Side-chain swaps in a nanobody against a Pleosporales AA1-like domain-containing protein

Target sequence: MRFSTALVSLAATLPLVSAVDFNSFNDPQCNGFQEHYHLNPNSKGNLADTRRSFLVNGAQAGCHLKFYTGLNQAPNDGSTLSFTTETDNECYWTSDNRQFRSFGFYCP

Starting nanobody: EVQLVESGGGLVQAGESLRLSCAASGSNLIIRFMGWYRQPPGKQREGVAAITRGGNRLYAESVKGRFAISKANAKNTVYLQMNSLRPEDTAVYYCKVSDRRGEYWGQGTQVTVSS

This is the structural model for those sequences.
């Protein structure tokens, strides 16, 4: 695997580039488990319902995970929660207990 | 291809216990997530409990303290111990497993709790 096409560029992204997993929760601080998501690079989607916190696994250097308060990646009020996915097994939420409805996993 | 075999459902009375199992099989399994979901009659499917890649055990609020999730890594099997069952726990229970290839669902097993 590590060879030639392991040029580790985005072009070698297929199963070589790790997906990110996250779990979604109704309450802050990763309480009240609701649903698990497995995301390939550069994918997006809607949460099944509003969620307040996310536990993220499968860190992928150079990528960002974003959560939006509206459907279909609609953060028109500047309330997007965004972070790099370099730290594994981390819980993310906002201090104002914001509710999120969609997500995107963005890699260069 | 990954296959999931669920078992352990049935009909019980309120206050009793059940233990569900879900065994994953397939070549080159690298399990990233194992979890249980349920779909009550006439309602949407909801998360119940999960074990993350990082080893965290997660629970829905409605089952916390009554249900316990565990796994046997050598068998690629996840278990759900359901204690102090209530009529509102009645549902089809589904196992979900994520491995390096993607996500897979079991066929579901019925749990019915009579009062």

The site combined target strand residues, including D21, N23, F25, Q34 to H36, H38, L55 and N57, with loop residues such as F33 and D88. The nanobody met it with its CDRs and part of its framework. Numbering is sequential along each chain, and every swap is in the nanobody. All structures and outcomes here were computed, and binding was never measured.

Trial 1, F33Y+E103S, gave a poorer predicted binder than the starting design, which remained the running best. In CDR1, F33 had rested against target N23, F33 and H36, whereas tyrosine kept only H36. In CDR3, E103 had hydrogen-bonded to target H36 and the H38 backbone, which the shorter serine hardly reached. Nanobody R32 also lost its salt bridge to target D21. Either swap could have been responsible.

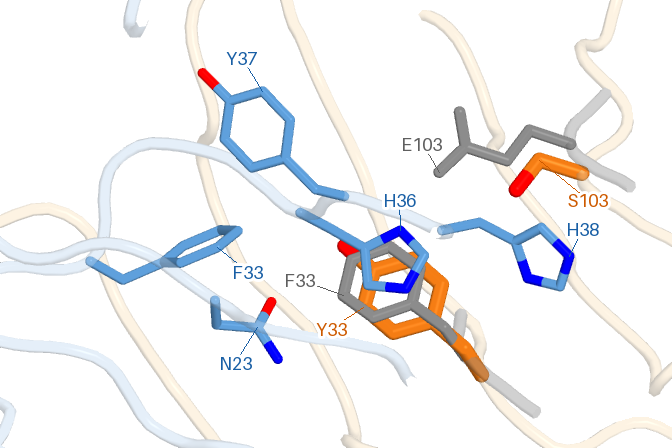
F33Y+E103S near target N23, F33, H36 and H38, with old side chains gray, new ones orange and target residues blue. Throughout, dashed lines are the polar contacts of just the one model drawn; a bond that most other predictions lack is treated as absent in the text.

Trial 2, N56R, produced a better predicted binder and became the running best. This CDR2 position kept its contact with target L55 but gave up a hydrogen bond to target N89, while nanobody R100 picked up target V17. Arginine's long aliphatic stem may suit a leucine neighbor, though the contacts did not clearly explain the gain.

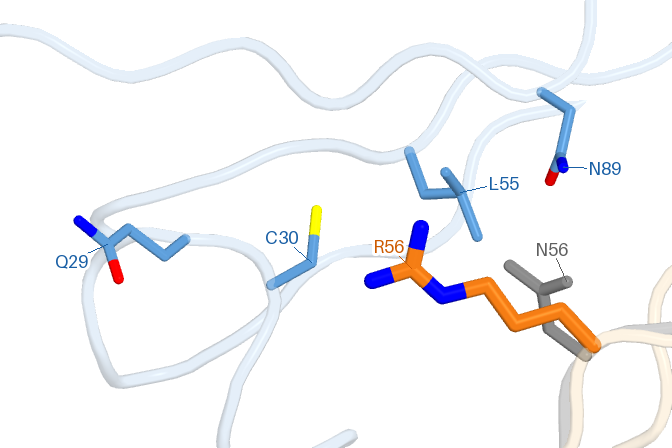
N56R beside target L55 and N89.

In trial 3, L58A made a much poorer predicted binder. The CDR2 leucine had spanned target N23, F25, F33 and L55, and alanine reached only the phenylalanines. That suggested this largely hydrophobic patch needed a bigger side chain to cover it.

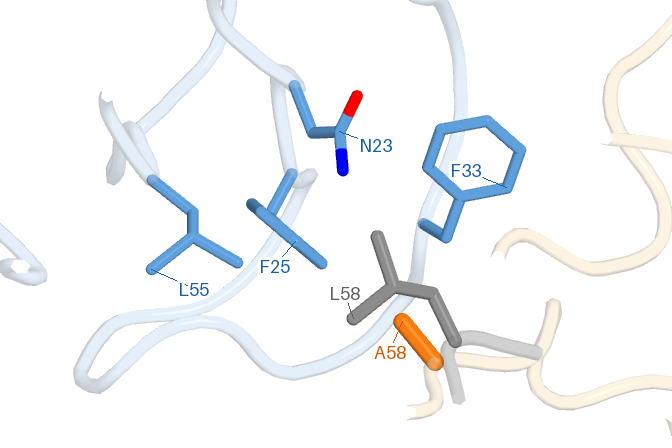
L58A among target N23, F25, F33 and L55.

Trial 4 combined T52H+R101N, and the predicted binder was far poorer. In CDR2, histidine traded threonine's contact with target N57 for L55 and a hydrogen bond to N89. CDR3 position 101 only grazed target H38 before and after. Nanobody K96 lost its salt bridge to target E35, but the cause of the drop was unclear.

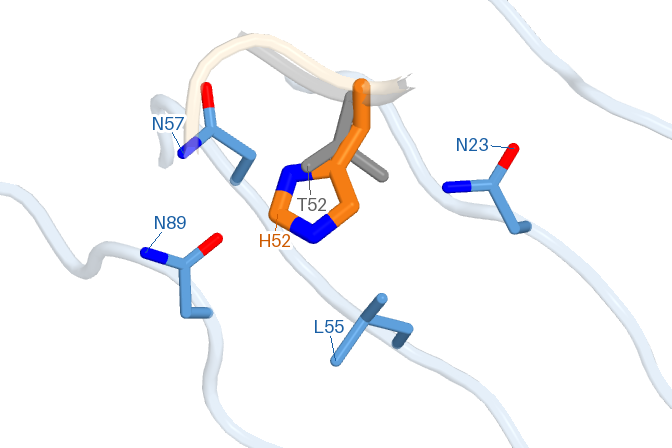
T52H with target N23, L55, N57 and N89.

With F33L+R100W, trial 5 was a much poorer predicted binder. The variant could not be placed reliably, so its new contacts were unknown. Leucine removed the ring lying against target N23, F33 and H36, and tryptophan replaced the CDR3 arginine touching target V17. Their effects could not be separated.

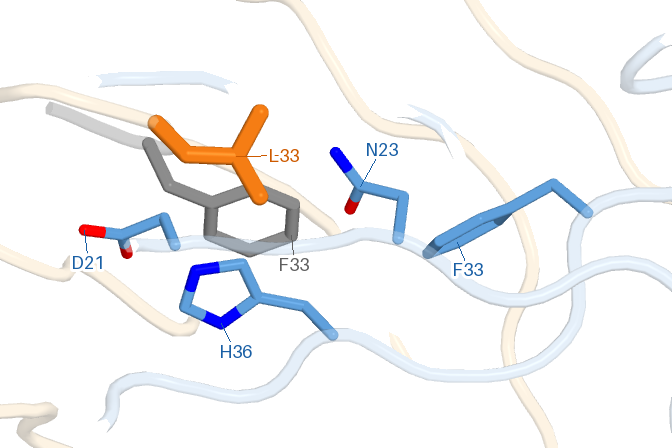
F33L overlaid on the earlier pose, near target N23, F33 and H36.

Trial 6, S98P+D99P, also yielded a far poorer predicted binder, with an uncertain pose. S98 had hydrogen-bonded to target D21 and H38, while D99 merely brushed H38. Proline lacks serine's hydroxyl, and consecutive prolines may also have distorted CDR3.

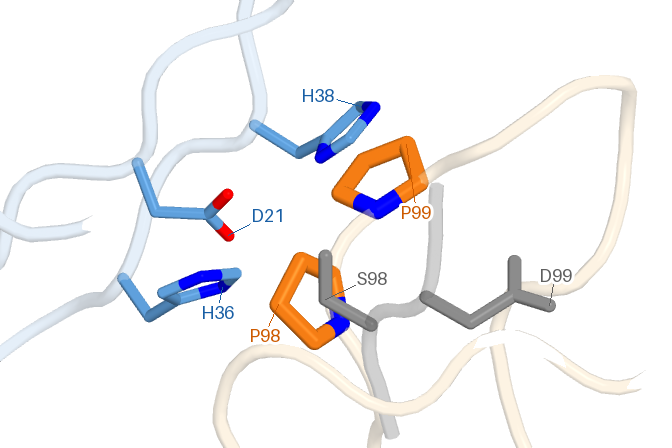
S98P+D99P overlaid on the earlier pose, by target D21, H36 and H38.

F33E alone, in trial 7, gave a much poorer predicted binder with no dependable placement. This isolated position 33. An aromatic ring against target F33 and H36 became a carboxylate not far from target D21, so lost packing and an unfavorable charge were both plausible causes.

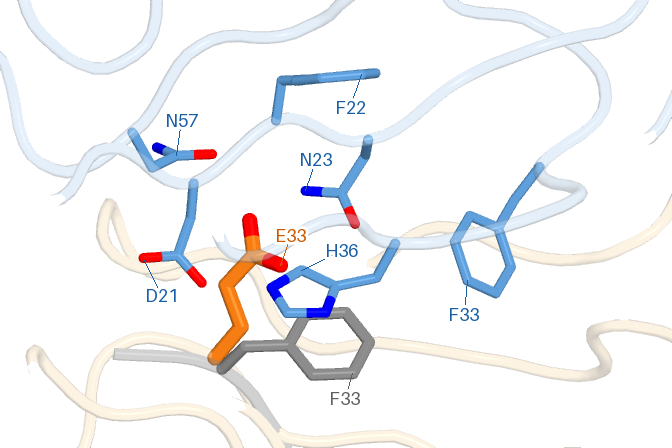
F33E overlaid on the earlier pose, among target D21, N23, F33 and H36.

Trial 8 tried R53G+K96Y+R100W and returned a far poorer predicted binder, again without a trustworthy pose. The swaps removed the charges that paired CDR2's R53 with target D88 and CDR3's K96 with target E35, along with the arginine beside target V17. Tyrosine may have fitted badly where lysine hydrogen-bonded to target H36, but it was not tested alone.

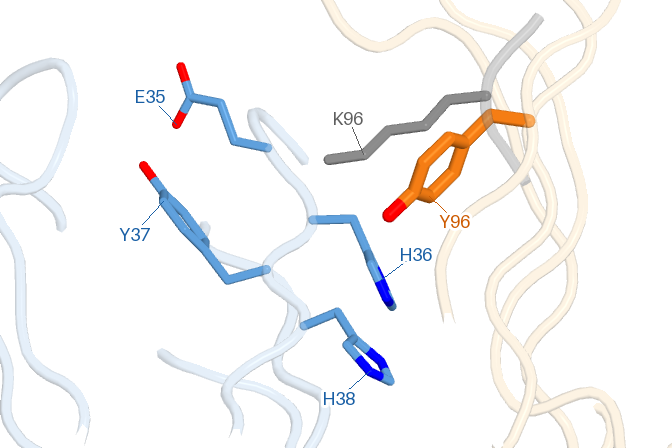
K96Y next to target E35, H36 and H38.

A much poorer predicted binder came out of trial 9, R32H+F33Y+R56G, and its position on the target was unresolved. CDR1's R32 had formed a salt bridge with target D21 and hydrogen bonds to the A19 and G58 backbones, a reach that the shorter, mostly neutral histidine would struggle to match. The variant also added a hydroxyl to the ring at 33 and removed the side chain touching target L55.

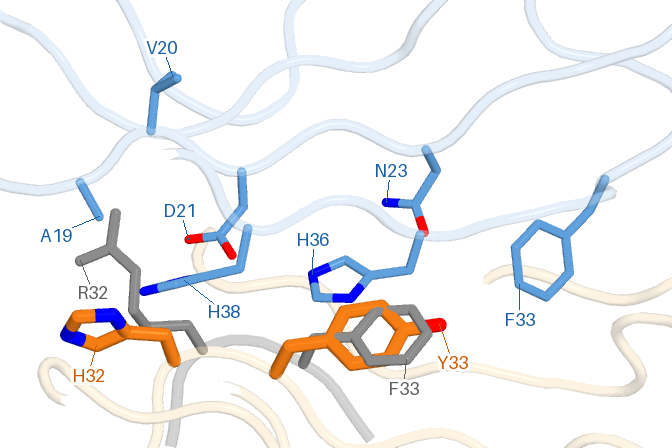
R32H+F33Y near target A19, D21, N23, F33 and H36.

In trial 10, F33T+K96S left a far poorer predicted binder that found no convincing pose. Both original residues had contacted target H36, one with a ring and the other through hydrogen bonds. Their small replacements probably left that histidine poorly covered.

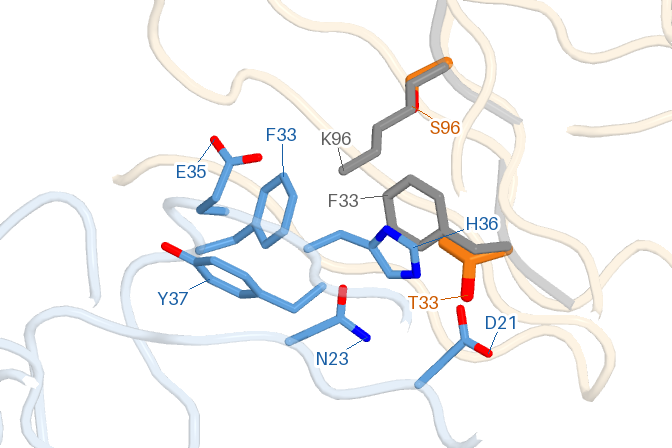
F33T+K96S overlaid on the earlier pose, by target F33, E35 and H36.

Trial 11, R32K+F33L+S98D, was a much poorer predicted binder, with no reliable structure for the complex. Lysine kept the charge at 32 but lacked arginine's forked hydrogen-bonding group, and leucine again removed the ring at 33. Aspartate put a negative charge where serine had bonded to target D21, which might have caused repulsion.

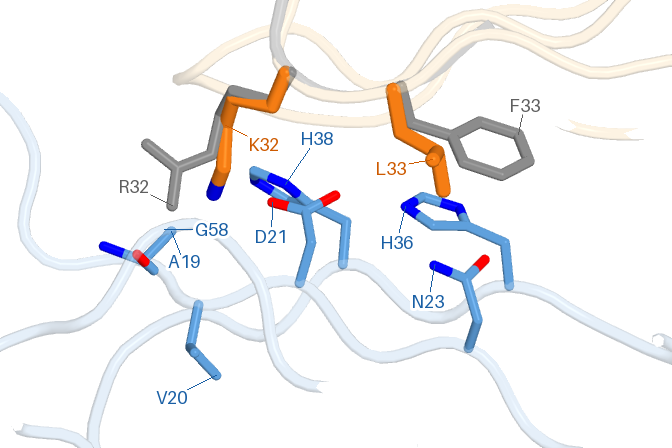
R32K+F33L overlaid on the earlier pose, near target A19, D21, H36 and G58.

L58G made trial 12 a poorer predicted binder. Glycine lost target N23 and L55 and only skimmed F25 and F33, again suggesting a need for bulk. Nanobody T52 gained contacts with target L55 and N89, which might explain why the drop was smaller than with alanine.

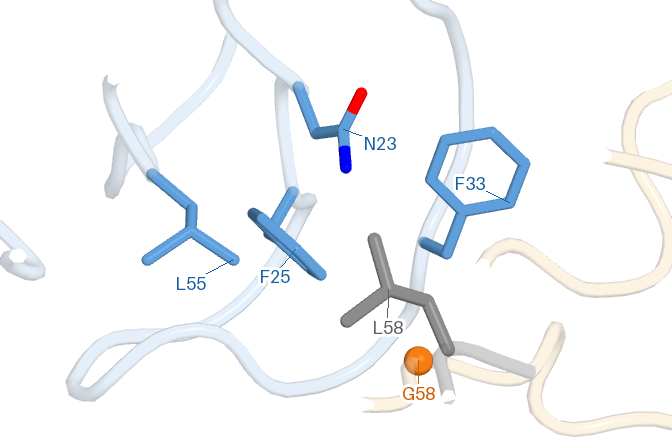
L58G facing target N23, F25, F33 and L55.

Trial 13, R53S+Y59V, gave a better predicted binder, and both CDR2 swaps joined N56R in the running best. Serine replaced the salt bridge to target D88 with hydrogen bonds to D88 and N57, perhaps a closer fit for a short polar group. Valine kept the bond between the backbones of position 59 and target F33. Neither swap was isolated. The salt bridge from nanobody K96 to target E35 disappeared too, so it was apparently dispensable here.

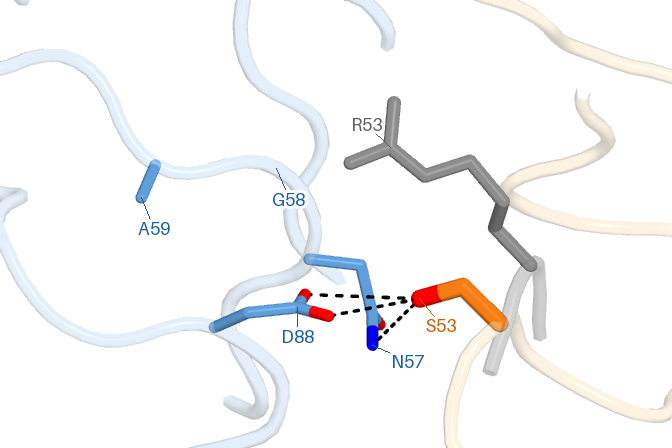
R53S beside target N57, G58 and D88.

With T52I+V59Y+R101F, trial 14 was a better predicted binder and took over as the running best. Isoleucine kept threonine's contact with target N57 and added L55, a natural partner for a branched hydrocarbon. The restored tyrosine at 59 made the same backbone bond, and F101 stayed at the fringe of target H38. Nanobody R32 gained a backbone hydrogen bond to target N57. The contacts pointed toward T52I, although the credit belonged to the set.

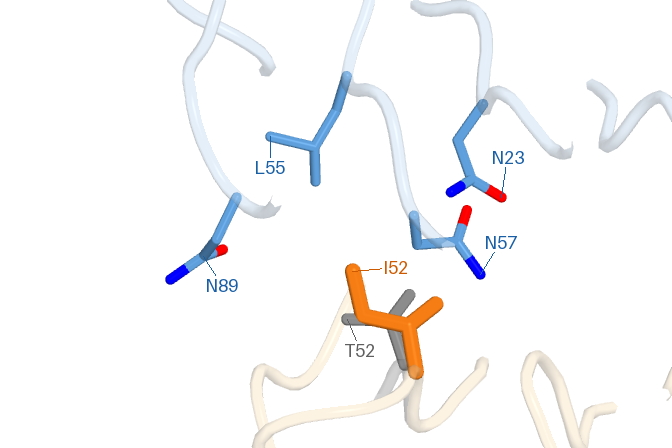
T52I among target N23, L55, N57 and N89.

Trial 15, I52L+S98R+F101L, resulted in a far poorer predicted binder whose placement was uncertain. Leucine changed the branching against target L55 and N57, and position 101 had little contact to lose. Arginine may have crowded the spot where serine linked target D21 and H38, though that remained a guess.

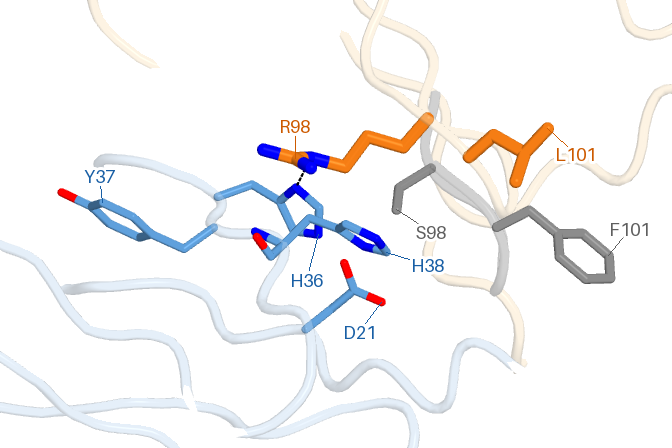
S98R+F101L near target D21, H36 and H38.

For trial 16, R56H+L58S+Y59M, the result was a much poorer predicted binder. Histidine still touched target L55, and methionine preserved the backbone bond to target F33. Serine at 58 kept target F25 but lost N23 and F33, while nanobody I52 lost target N57. L58S was the likeliest cause, given the earlier losses from shrinking that leucine.

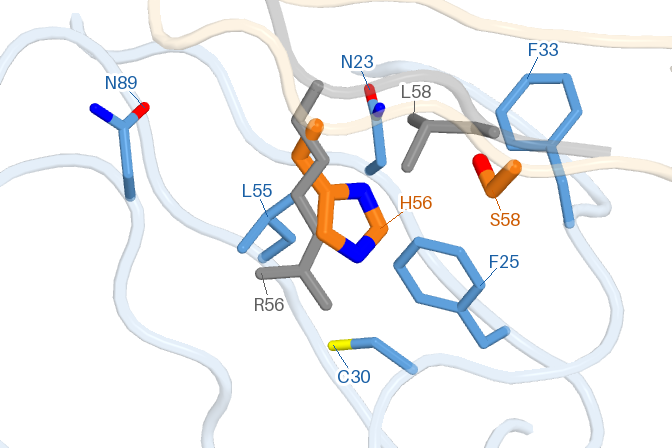
L58S+R56H with target N23, F25, F33 and L55.

The overall best came from trial 14 and differed from the start by T52I+R53S+N56R+R101F. It was a much better predicted binder than the starting design, with a confidently modelled interface.

Final nanobody: EVQLVESGGGLVQAGESLRLSCAASGSNLIIRFMGWYRQPPGKQREGVAAIISGGRRLYAESVKGRFAISKANAKNTVYLQMNSLRPEDTAVYYCKVSDRFGEYWGQGTQVTVSS

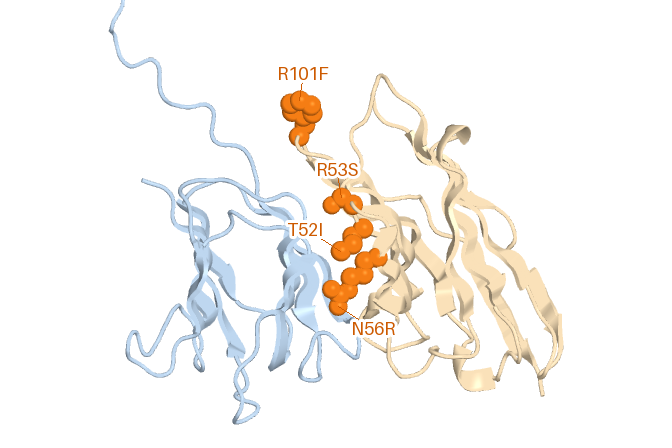
The whole final complex, with the target pale blue, the nanobody pale orange and side chains changed from the start as orange spheres.

The predictions favored a nanobody with phenylalanine at 33 against target F33 and H36, and a leucine-sized hydrophobe at 58 over target N23, F25 and F33. Single swaps supported both positions. On evidence from combined swaps, they also favored arginine at 32 for target D21, lysine at 96 for target H36, and a small hydrogen-bonding residue at 98 between target D21 and H38. Backbone bonds from nanobody G47 and Y59 to target Q34 and F33 completed the interface.

The room for predicted improvement lay mainly in CDR2, with arginine at 56 beside target L55 and, less certainly, isoleucine at 52 and serine at 53. The predictions argued against shrinking 58 or replacing the phenylalanine at 33, and more tentatively against proline or charged residues at 98.